# Side-chain changes in a minibinder against a Flavobacteriales sigma 54 modulation protein

The site on this target, the sigma 54 modulation protein / S30EA ribosomal protein from Flavobacteriales, poses a mixed chemical problem. Methionine, valine and tyrosine side chains lie among glutamates, lysines and exposed loop backbone, so a binder must cover nonpolar surface while accommodating the charged and polar groups beside it. All structures and outcomes described here are predictions of a structural model, plausible but not verified by experiment.

Target sequence: MEILINTDHNVESSEEMIAYYKSEIQDDFERFNEHLTRIEVKISDENGEKFSERDKKCVMEARLKGMQPFVVTSHEDTVKKAVKDASNKLKKSLDSTMGRLSDH

Starting binder, a helical design of 68 residues: SFREELRTRAREFDSFLRWSFGAREARESIAAARRLARLLGDGAASLDSDEFRRAYRTYLRERRRYFA

The predicted pose of the binder on its target:
Amino acid sequence: MEILINTDHNVESSEEMIAYYKSEIQDDFERFNEHLTRIEVKISDENGEKFSERDKKCVMEARLKGMQPFVVTSHEDTVKKAVKDASNKLKKSLDSTMGRLSDH
Amino acid sequence: SFREELRTRAREFDSFLRWSFGAREARESIAAARRLARLLGDGAASLDSDEFRRAYRTYLRERRRYFA
Repeated sequence: MEILINTDHNVESSEEMIAYYKSEIQDDFERFNEHLTRIEVKISDENGEKFSERDKKCVMEARLKGMQPFVVTSHEDTVKKAVKDASNKLKKSLDSTMGRLSDH
Repeated sequence: SFREELRTRAREFDSFLRWSFGAREARESIAAARRLARLLGDGAASLDSDEFRRAYRTYLRERRRYFA
């Protein structure tokens, strides 16, 4: 599967940050690899207009072979927490749709 | 240059830690990145100095906690 990570211009990014999250997502979704074509991640900071405690946003989309994509959204106080929460929500949807792929 | 490139990487590591983990959780690793960045700027330490070598060694150790 392909992993694409984009950040809002309000979020400082670097090759190191992108590599860190690509590696984490690759490992986290490895058991779905044969069914996924792509995971797209958008990381943003909503702190500009209102000061909220969970202003880091992660939108994560899983594209499957021959099916409609799944999209989830997470808001947390750090980028790592937001990405982890989005990943957990997405895996829940994938498990529900596809069953326990590791059984086969 | 090596000096400029390393200072940039140290600043990027600082930013990565603040965004990903928060300043409190990653306090020691952030301090290591900032010390190295200071030594690399503002007419600061020689790359041969003991102070730079200790800061660089500490910085590399802190990086290994997050990167392979």

Each round mutates the parent, the best design so far, and is judged against it. Mutations carry forward only when a variant becomes the new parent.

## Round 1: phenylalanine 21 to isoleucine, arginine 63 to glutamate

Binder Phe21, in helix 1, rests against target Tyr20 and Lys80, while Arg63, in helix 3, forms a salt bridge with target Glu16. With isoleucine and glutamate in their places, the design ranks worse. No reliable pose emerges. Charge repulsion and lost aromatic packing are both plausible causes, but this round cannot separate them.

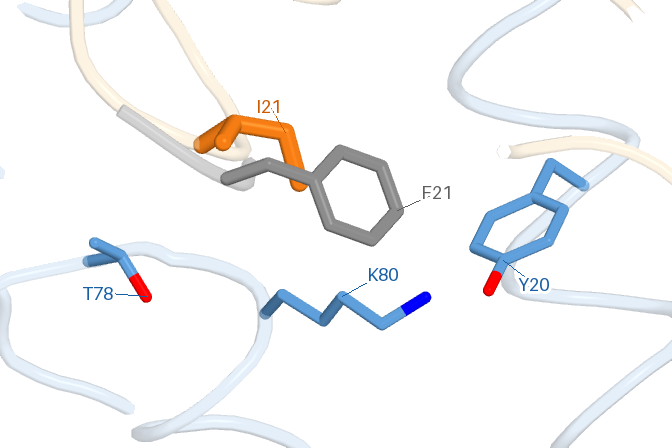
Phenylalanine 21 to isoleucine beside target Tyr20, Thr78 and Lys80, with the old side chain gray, the new one orange and target residues blue. These views use one predicted model apiece and draw its polar contacts as dashes; the description keeps to bonds found in a majority of the models.

## Round 2: serine 15 to asparagine

Binder Ser15, in helix 1, touches and hydrogen-bonds to Glu12 in a target loop. With asparagine here, predicted affinity increases greatly, and the variant becomes the parent. Asn15 keeps a hydrogen bond to the same glutamate. Its longer amide may offer better geometry, although the contacts alone do not explain so large a gain.

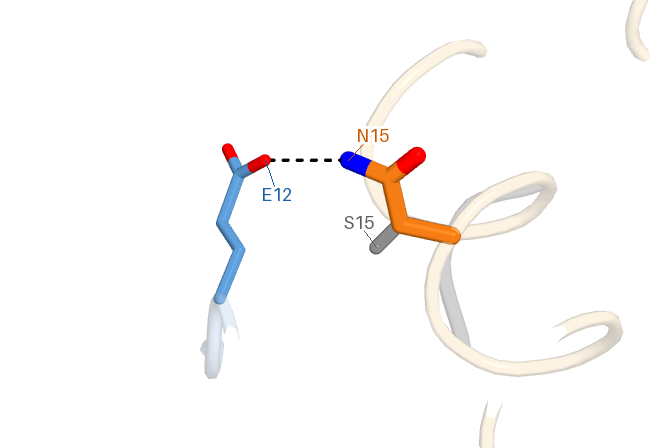
Serine 15 to asparagine beside target Glu12.

## Round 3: phenylalanine 67 to lysine

Phe67, in the binder's terminal loop, lies against target Glu16 and Tyr20. The lysine variant is a far poorer predicted binder. Its placement on the target is uncertain. Lysine could in principle pair with the glutamate, but that apparently cannot replace the packing of a flat, nonpolar ring.

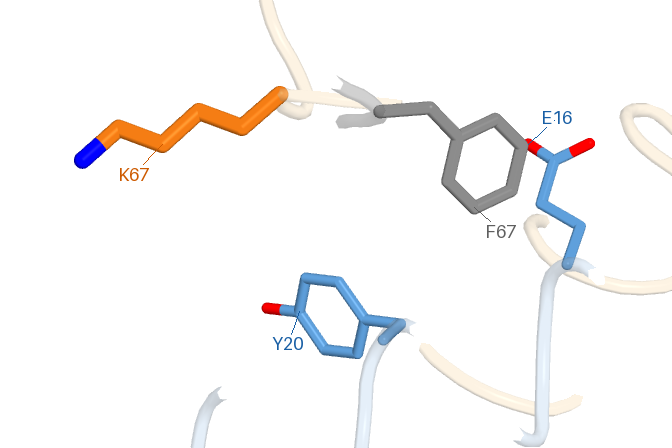
Phenylalanine 67 to lysine beside target Glu16 and Tyr20.

## Round 4: serine 20 to glutamate

Binder Ser20, in helix 1, hydrogen-bonds to target Tyr21 and makes backbone hydrogen bonds with target Thr78 and Lys80. Glutamate here is expected to reduce affinity sharply. The model finds no dependable pose, probably because a long, charged side chain fits badly where a small hydroxyl sat.

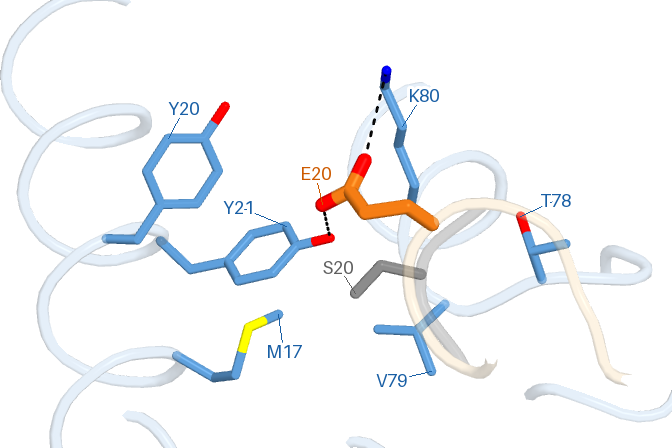
Serine 20 to glutamate among target Met17, Tyr20, Tyr21, Thr78, Val79 and Lys80.

## Round 5: tyrosine 66 to tryptophan, phenylalanine 67 to methionine

Binder Tyr66, in helix 3, only grazes target Tyr20, whereas its neighbor Phe67 packs against that tyrosine and target Glu16. The double mutant is far inferior by the score. It has no well-defined bound position. The bulk of tryptophan, the exchange of a ring for flexible methionine, or both could be responsible.

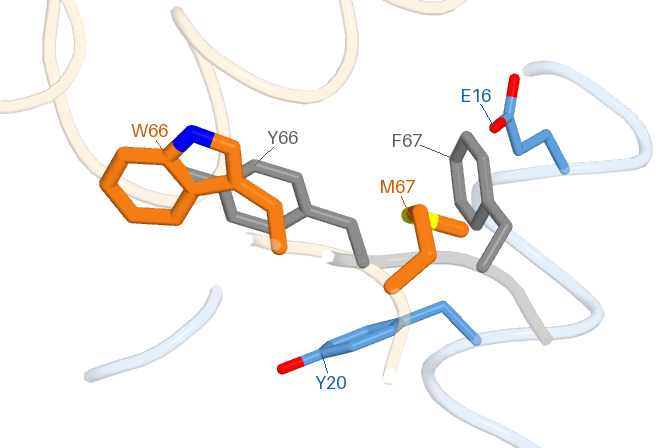
Tyrosine 66 to tryptophan and phenylalanine 67 to methionine near target Glu16 and Tyr20.

## Round 6: arginine 9 to asparagine, phenylalanine 16 to tyrosine

Both positions lie in binder helix 1. Arg9 pairs with target Glu16 in the starting design but has no steady contact in this parent, while Phe16 covers target Met17 and Tyr20. Predicted affinity decreases steeply with the two mutations. The complex cannot be modelled reliably, and this round alone implicates neither one specifically.

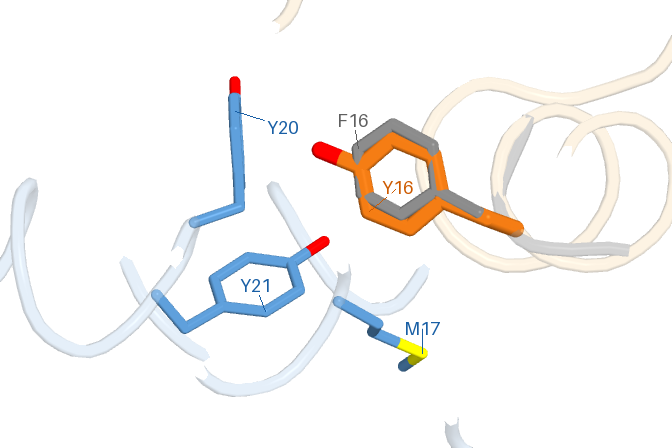
Phenylalanine 16 to tyrosine, overlaid on the parent's pose, with target Met17, Tyr20 and Tyr21.

## Round 7: phenylalanine 16 to tyrosine

Tyrosine alone now replaces binder Phe16, adding a hydroxyl to the ring that covers target Met17 and Tyr20. The design ranks far worse. It lacks a trustworthy pose, so this mutation is sufficient for a large loss. The hydroxyl may crowd the patch or become buried without a hydrogen-bond partner.

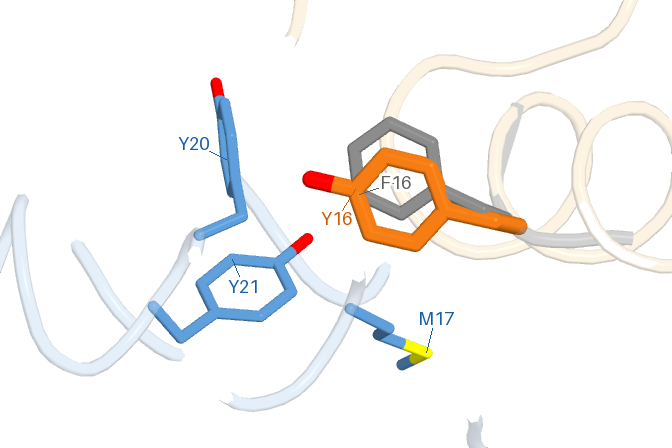
Phenylalanine 16 to tyrosine, placed on the parent's pose, beside target Met17, Tyr20 and Tyr21.

## Round 8: phenylalanine 16 to tyrosine, tyrosine 66 to histidine

This round alters two binder rings: Phe16, against target Met17 and Tyr20, and Tyr66, at the fringe of the same tyrosine. The result is a much poorer predicted binder. No clear binding mode appears. Tyrosine at binder position 16 could account for the loss, and histidine does not rescue it.

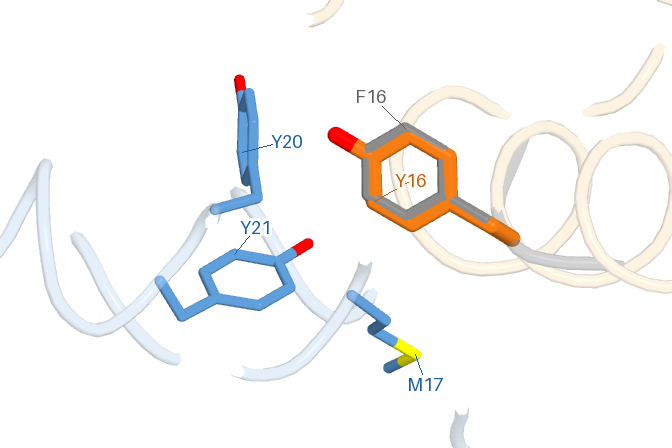
Phenylalanine 16 to tyrosine, superposed on the parent's pose, near target Met17, Tyr20 and Tyr21.

## Round 9: asparagine 15 to histidine

Histidine replaces binder Asn15, the hydrogen-bond partner of target Glu12. Predicted affinity decreases greatly. His15 leans on that glutamate and bonds to its backbone, while binder Trp19 gains packing against target Val79 and loses it against target Asn10. The bulkier ring may shift how the helix meets the loop.

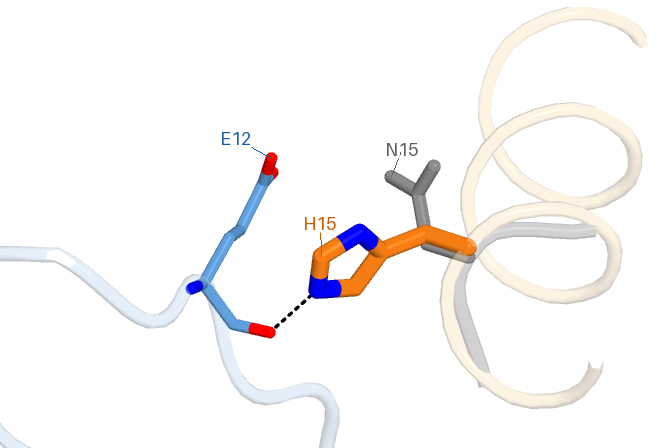
Asparagine 15 to histidine beside target Glu12.

## Round 10: glutamate 12 to glutamine, tryptophan 19 to glutamine

In helix 1, binder Glu12 touches target Ser14 and lies near the like charge of target Glu16. Binder Trp19 spreads over target Asn10, Val11, Asp45 and Lys56, and shares a backbone hydrogen bond with target Val79. Glutamine at both positions is expected to enhance affinity, and this variant becomes the parent.

Gln12 keeps the serine contact without the negative charge. Gln19 retains the contacts with both valines and adds a hydrogen bond to the backbone of target Glu12. Relief of repulsion and the new bond may each help, but neither mutation is tested alone.

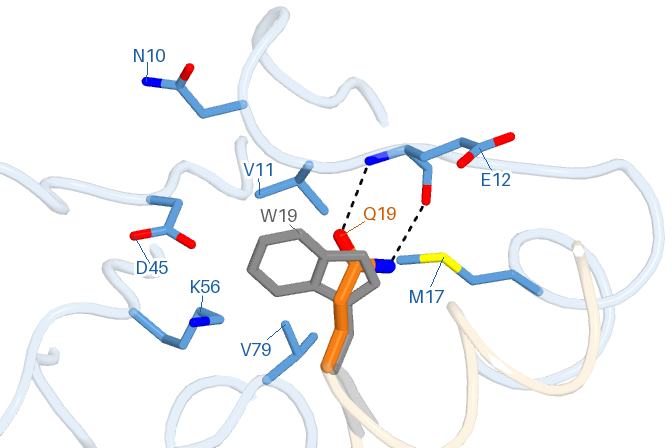
Tryptophan 19 to glutamine among target Asn10, Val11, Glu12, Met17, Asp45, Lys56 and Val79.

## Round 11: glutamine 19 to lysine

Binder Gln19 touches target Val11 and bonds to the backbones of target Glu12 and Val79. With lysine instead, the design is far inferior by the score. Its pose is unresolved. A charged amine may be harder to accommodate than a neutral amide here, particularly with target Lys56 nearby.

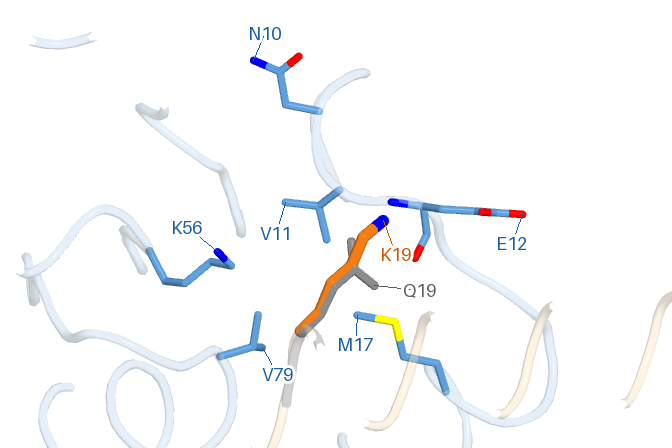
Glutamine 19 to lysine, overlaid on the parent's pose, with target Asn10, Val11, Glu12, Met17, Lys56 and Val79.

## Round 12: phenylalanine 67 to asparagine

Asparagine replaces binder Phe67, which packs against target Glu16 and Tyr20. The variant ranks much worse. Asn67 makes no lasting contact, and binder Gln19 loses its bond to the backbone of target Glu12. New packing of binder Phe21 on target Tyr20 and binder Arg63 on target Glu16 apparently cannot compensate. As with lysine, the missing ring is the likely cause.

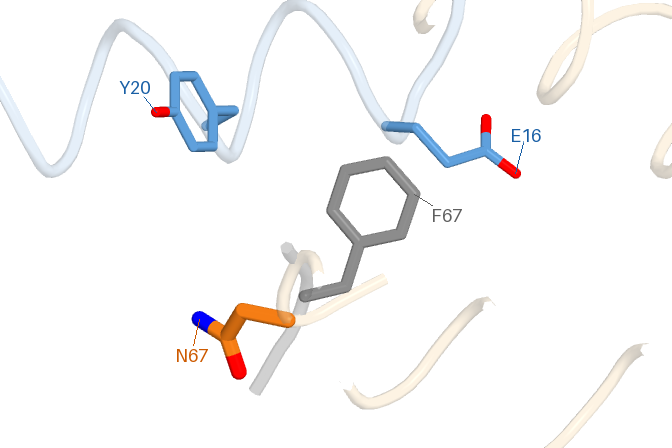
Phenylalanine 67 to asparagine near target Glu16 and Tyr20.

## Round 13: asparagine 15 to glutamine

In this parent, binder Asn15 both touches and hydrogen-bonds to target Glu12. Glutamine, one methylene longer, gives a poorer predicted binder. Gln15 still touches the glutamate but loses the hydrogen bond, suggesting that the amide's reach matters.

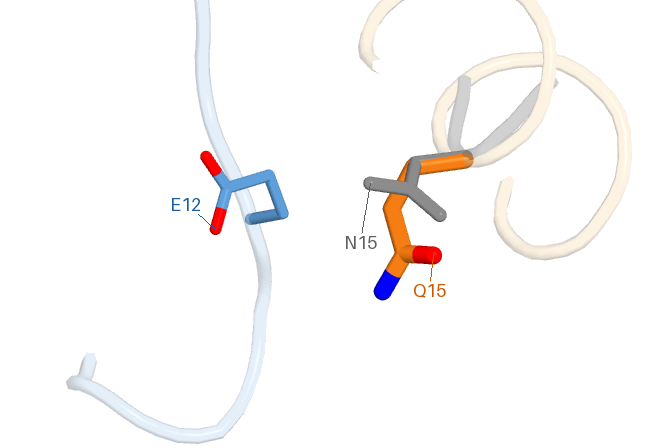
Asparagine 15 to glutamine beside target Glu12.

## Round 14: phenylalanine 16 to tyrosine

Binder Phe16, still against target Met17 and Tyr20, becomes tyrosine in the parent carrying Gln12 and Gln19. Predicted affinity decreases sharply. No credible pose results, so the apparent cost of the hydroxyl persists despite the altered neighbors.

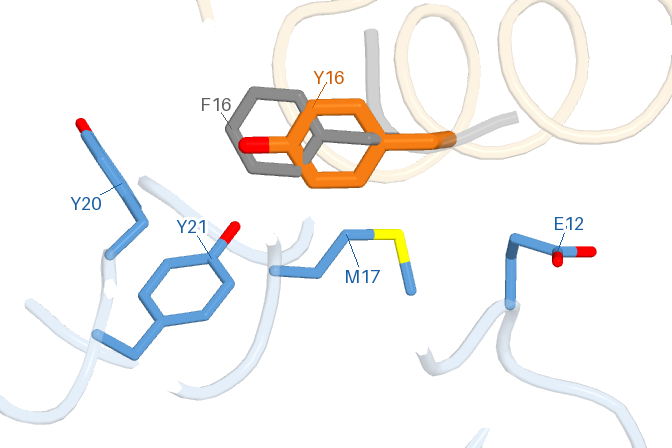
Phenylalanine 16 to tyrosine with target Glu12, Met17, Tyr20 and Tyr21.

## Round 15: asparagine 15 to tyrosine, phenylalanine 21 to leucine

Binder Asn15 bonds to target Glu12, and binder Phe21 now rests only on target Lys80. Substituting tyrosine and leucine is expected to reduce affinity greatly. The binder cannot be placed with confidence. Excess bulk at the first position or lost aromatic surface at the second would fit earlier rounds, but their effects are not separable.

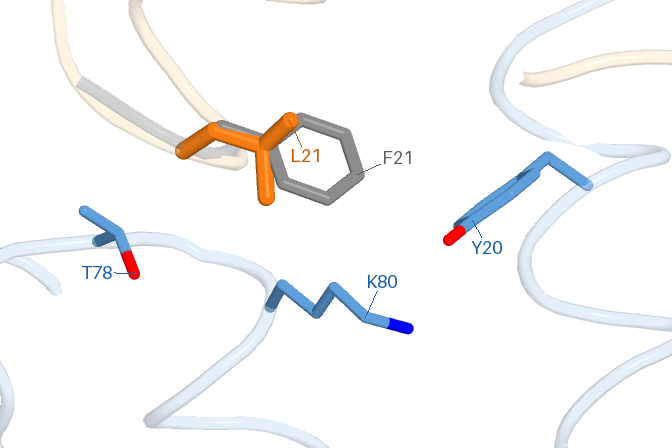
Phenylalanine 21 to leucine, superposed on the parent's pose, beside target Tyr20, Thr78 and Lys80.

## Round 16: phenylalanine 16 to glutamate, serine 20 to arginine

Charged residues replace binder Phe16, which covers target Met17 and Tyr20, and binder Ser20, which bonds to target Tyr21, Thr78 and Lys80. This design ranks far worse. It adopts no reliable pose. Glutamate probably suits the nonpolar patch poorly and arginine may be too large, though neither is isolated here.

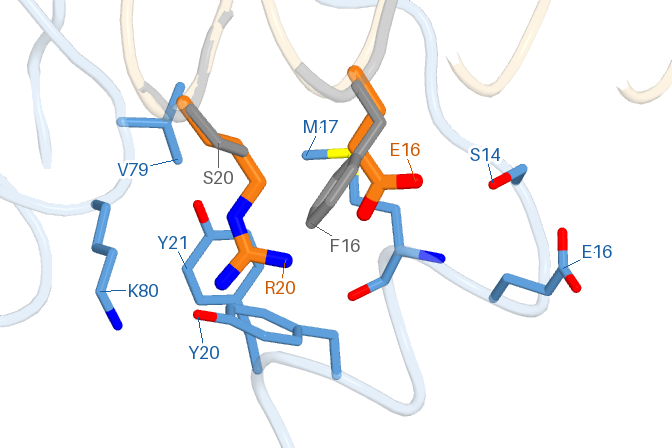
Phenylalanine 16 to glutamate and serine 20 to arginine, overlaid on the parent's pose, near target Glu16, Met17, Tyr20, Tyr21 and Lys80.

## Round 17: serine 20 to asparagine

Asparagine puts a somewhat larger neutral group at binder Ser20, the partner of target Tyr21, Thr78 and Lys80. By the score, the variant is greatly inferior. Asn20 nevertheless preserves those hydrogen bonds and adds packing on target Tyr21 and Val79. Binder Gln12 moves from target Ser14 to target Glu12, while binder Gln19 reaches target Lys56 and the backbone of target Asn10. These contacts do not explain the loss, although the rearrangement may reflect crowding.

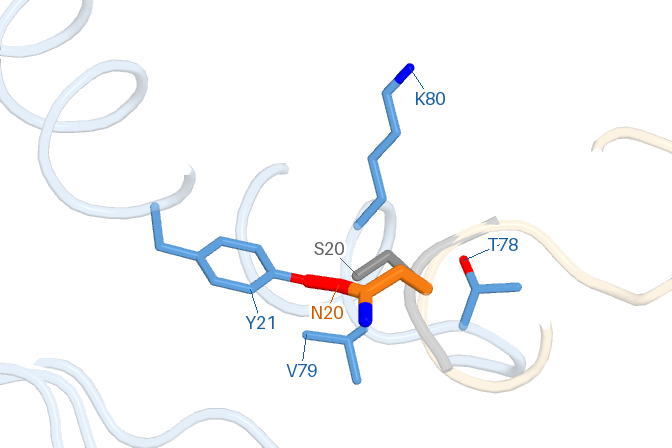
Serine 20 to asparagine among target Tyr21, Thr78, Val79 and Lys80.

## Round 18: tyrosine 66 to isoleucine

Isoleucine replaces binder Tyr66, which only brushes target Tyr20. The variant is a much poorer predicted binder. Ile66 remains just as peripheral, yet binder Gln12 trades target Ser14 for target Glu12, binder Phe16 meets target Tyr21, and binder Gln19 bonds to the backbone of target Asn10. Direct contacts offer no explanation, but tyrosine may help position the binder's helices.

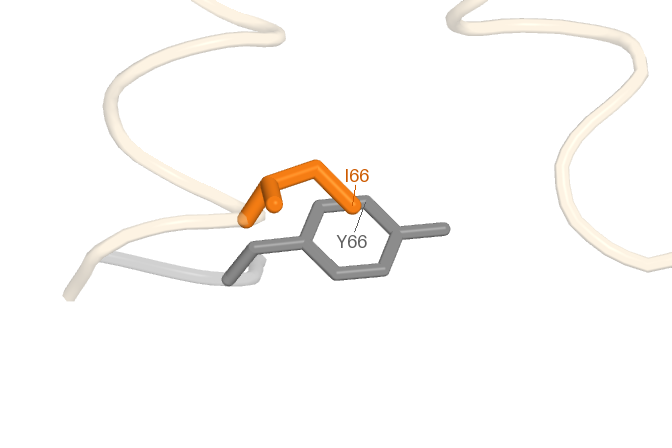
Tyrosine 66 to isoleucine, with no target residue close enough to be drawn.

## The resulting design

The best design comes from round 10 and ranks far better than the start, with a confidently predicted interface. It carries glutamate 12 to glutamine, serine 15 to asparagine and tryptophan 19 to glutamine.

Final sequence: SFREELRTRARQFDNFLRQSFGAREARESIAAARRLARLLGDGAASLDSDEFRRAYRTYLRERRRYFA

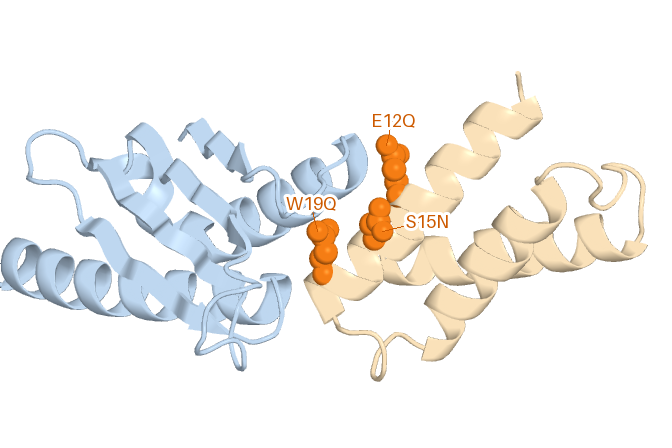
The final complex, with the target pale blue, the binder pale orange and side chains that differ from the start as orange spheres.

## What this target wants from a binder

The predictions favor phenylalanine at binder positions 16 and 67, the first on target Met17 and Tyr20 and the second on target Glu16 and Tyr20. Around these rings they favor neutral polar groups of particular lengths: binder Asn15 to bond with target Glu12, and a small Ser20 beside target Tyr21. Binder Gln12 and Gln19 are favored as a pair, removing a like charge near target Glu16 and bonding to the target's loop backbone.

The predictions also support keeping binder Tyr66 despite its marginal contact. Binder Phe21 on target Lys80 and the salt bridge from binder Arg63 to target Glu16 appear worth retaining, although that evidence comes only from double mutants. The binder changes to avoid, by these predictions, are a ring hydroxyl at position 16, lysine at 19, side chains larger than asparagine at 15 or serine at 20, and loss of the ring at 67.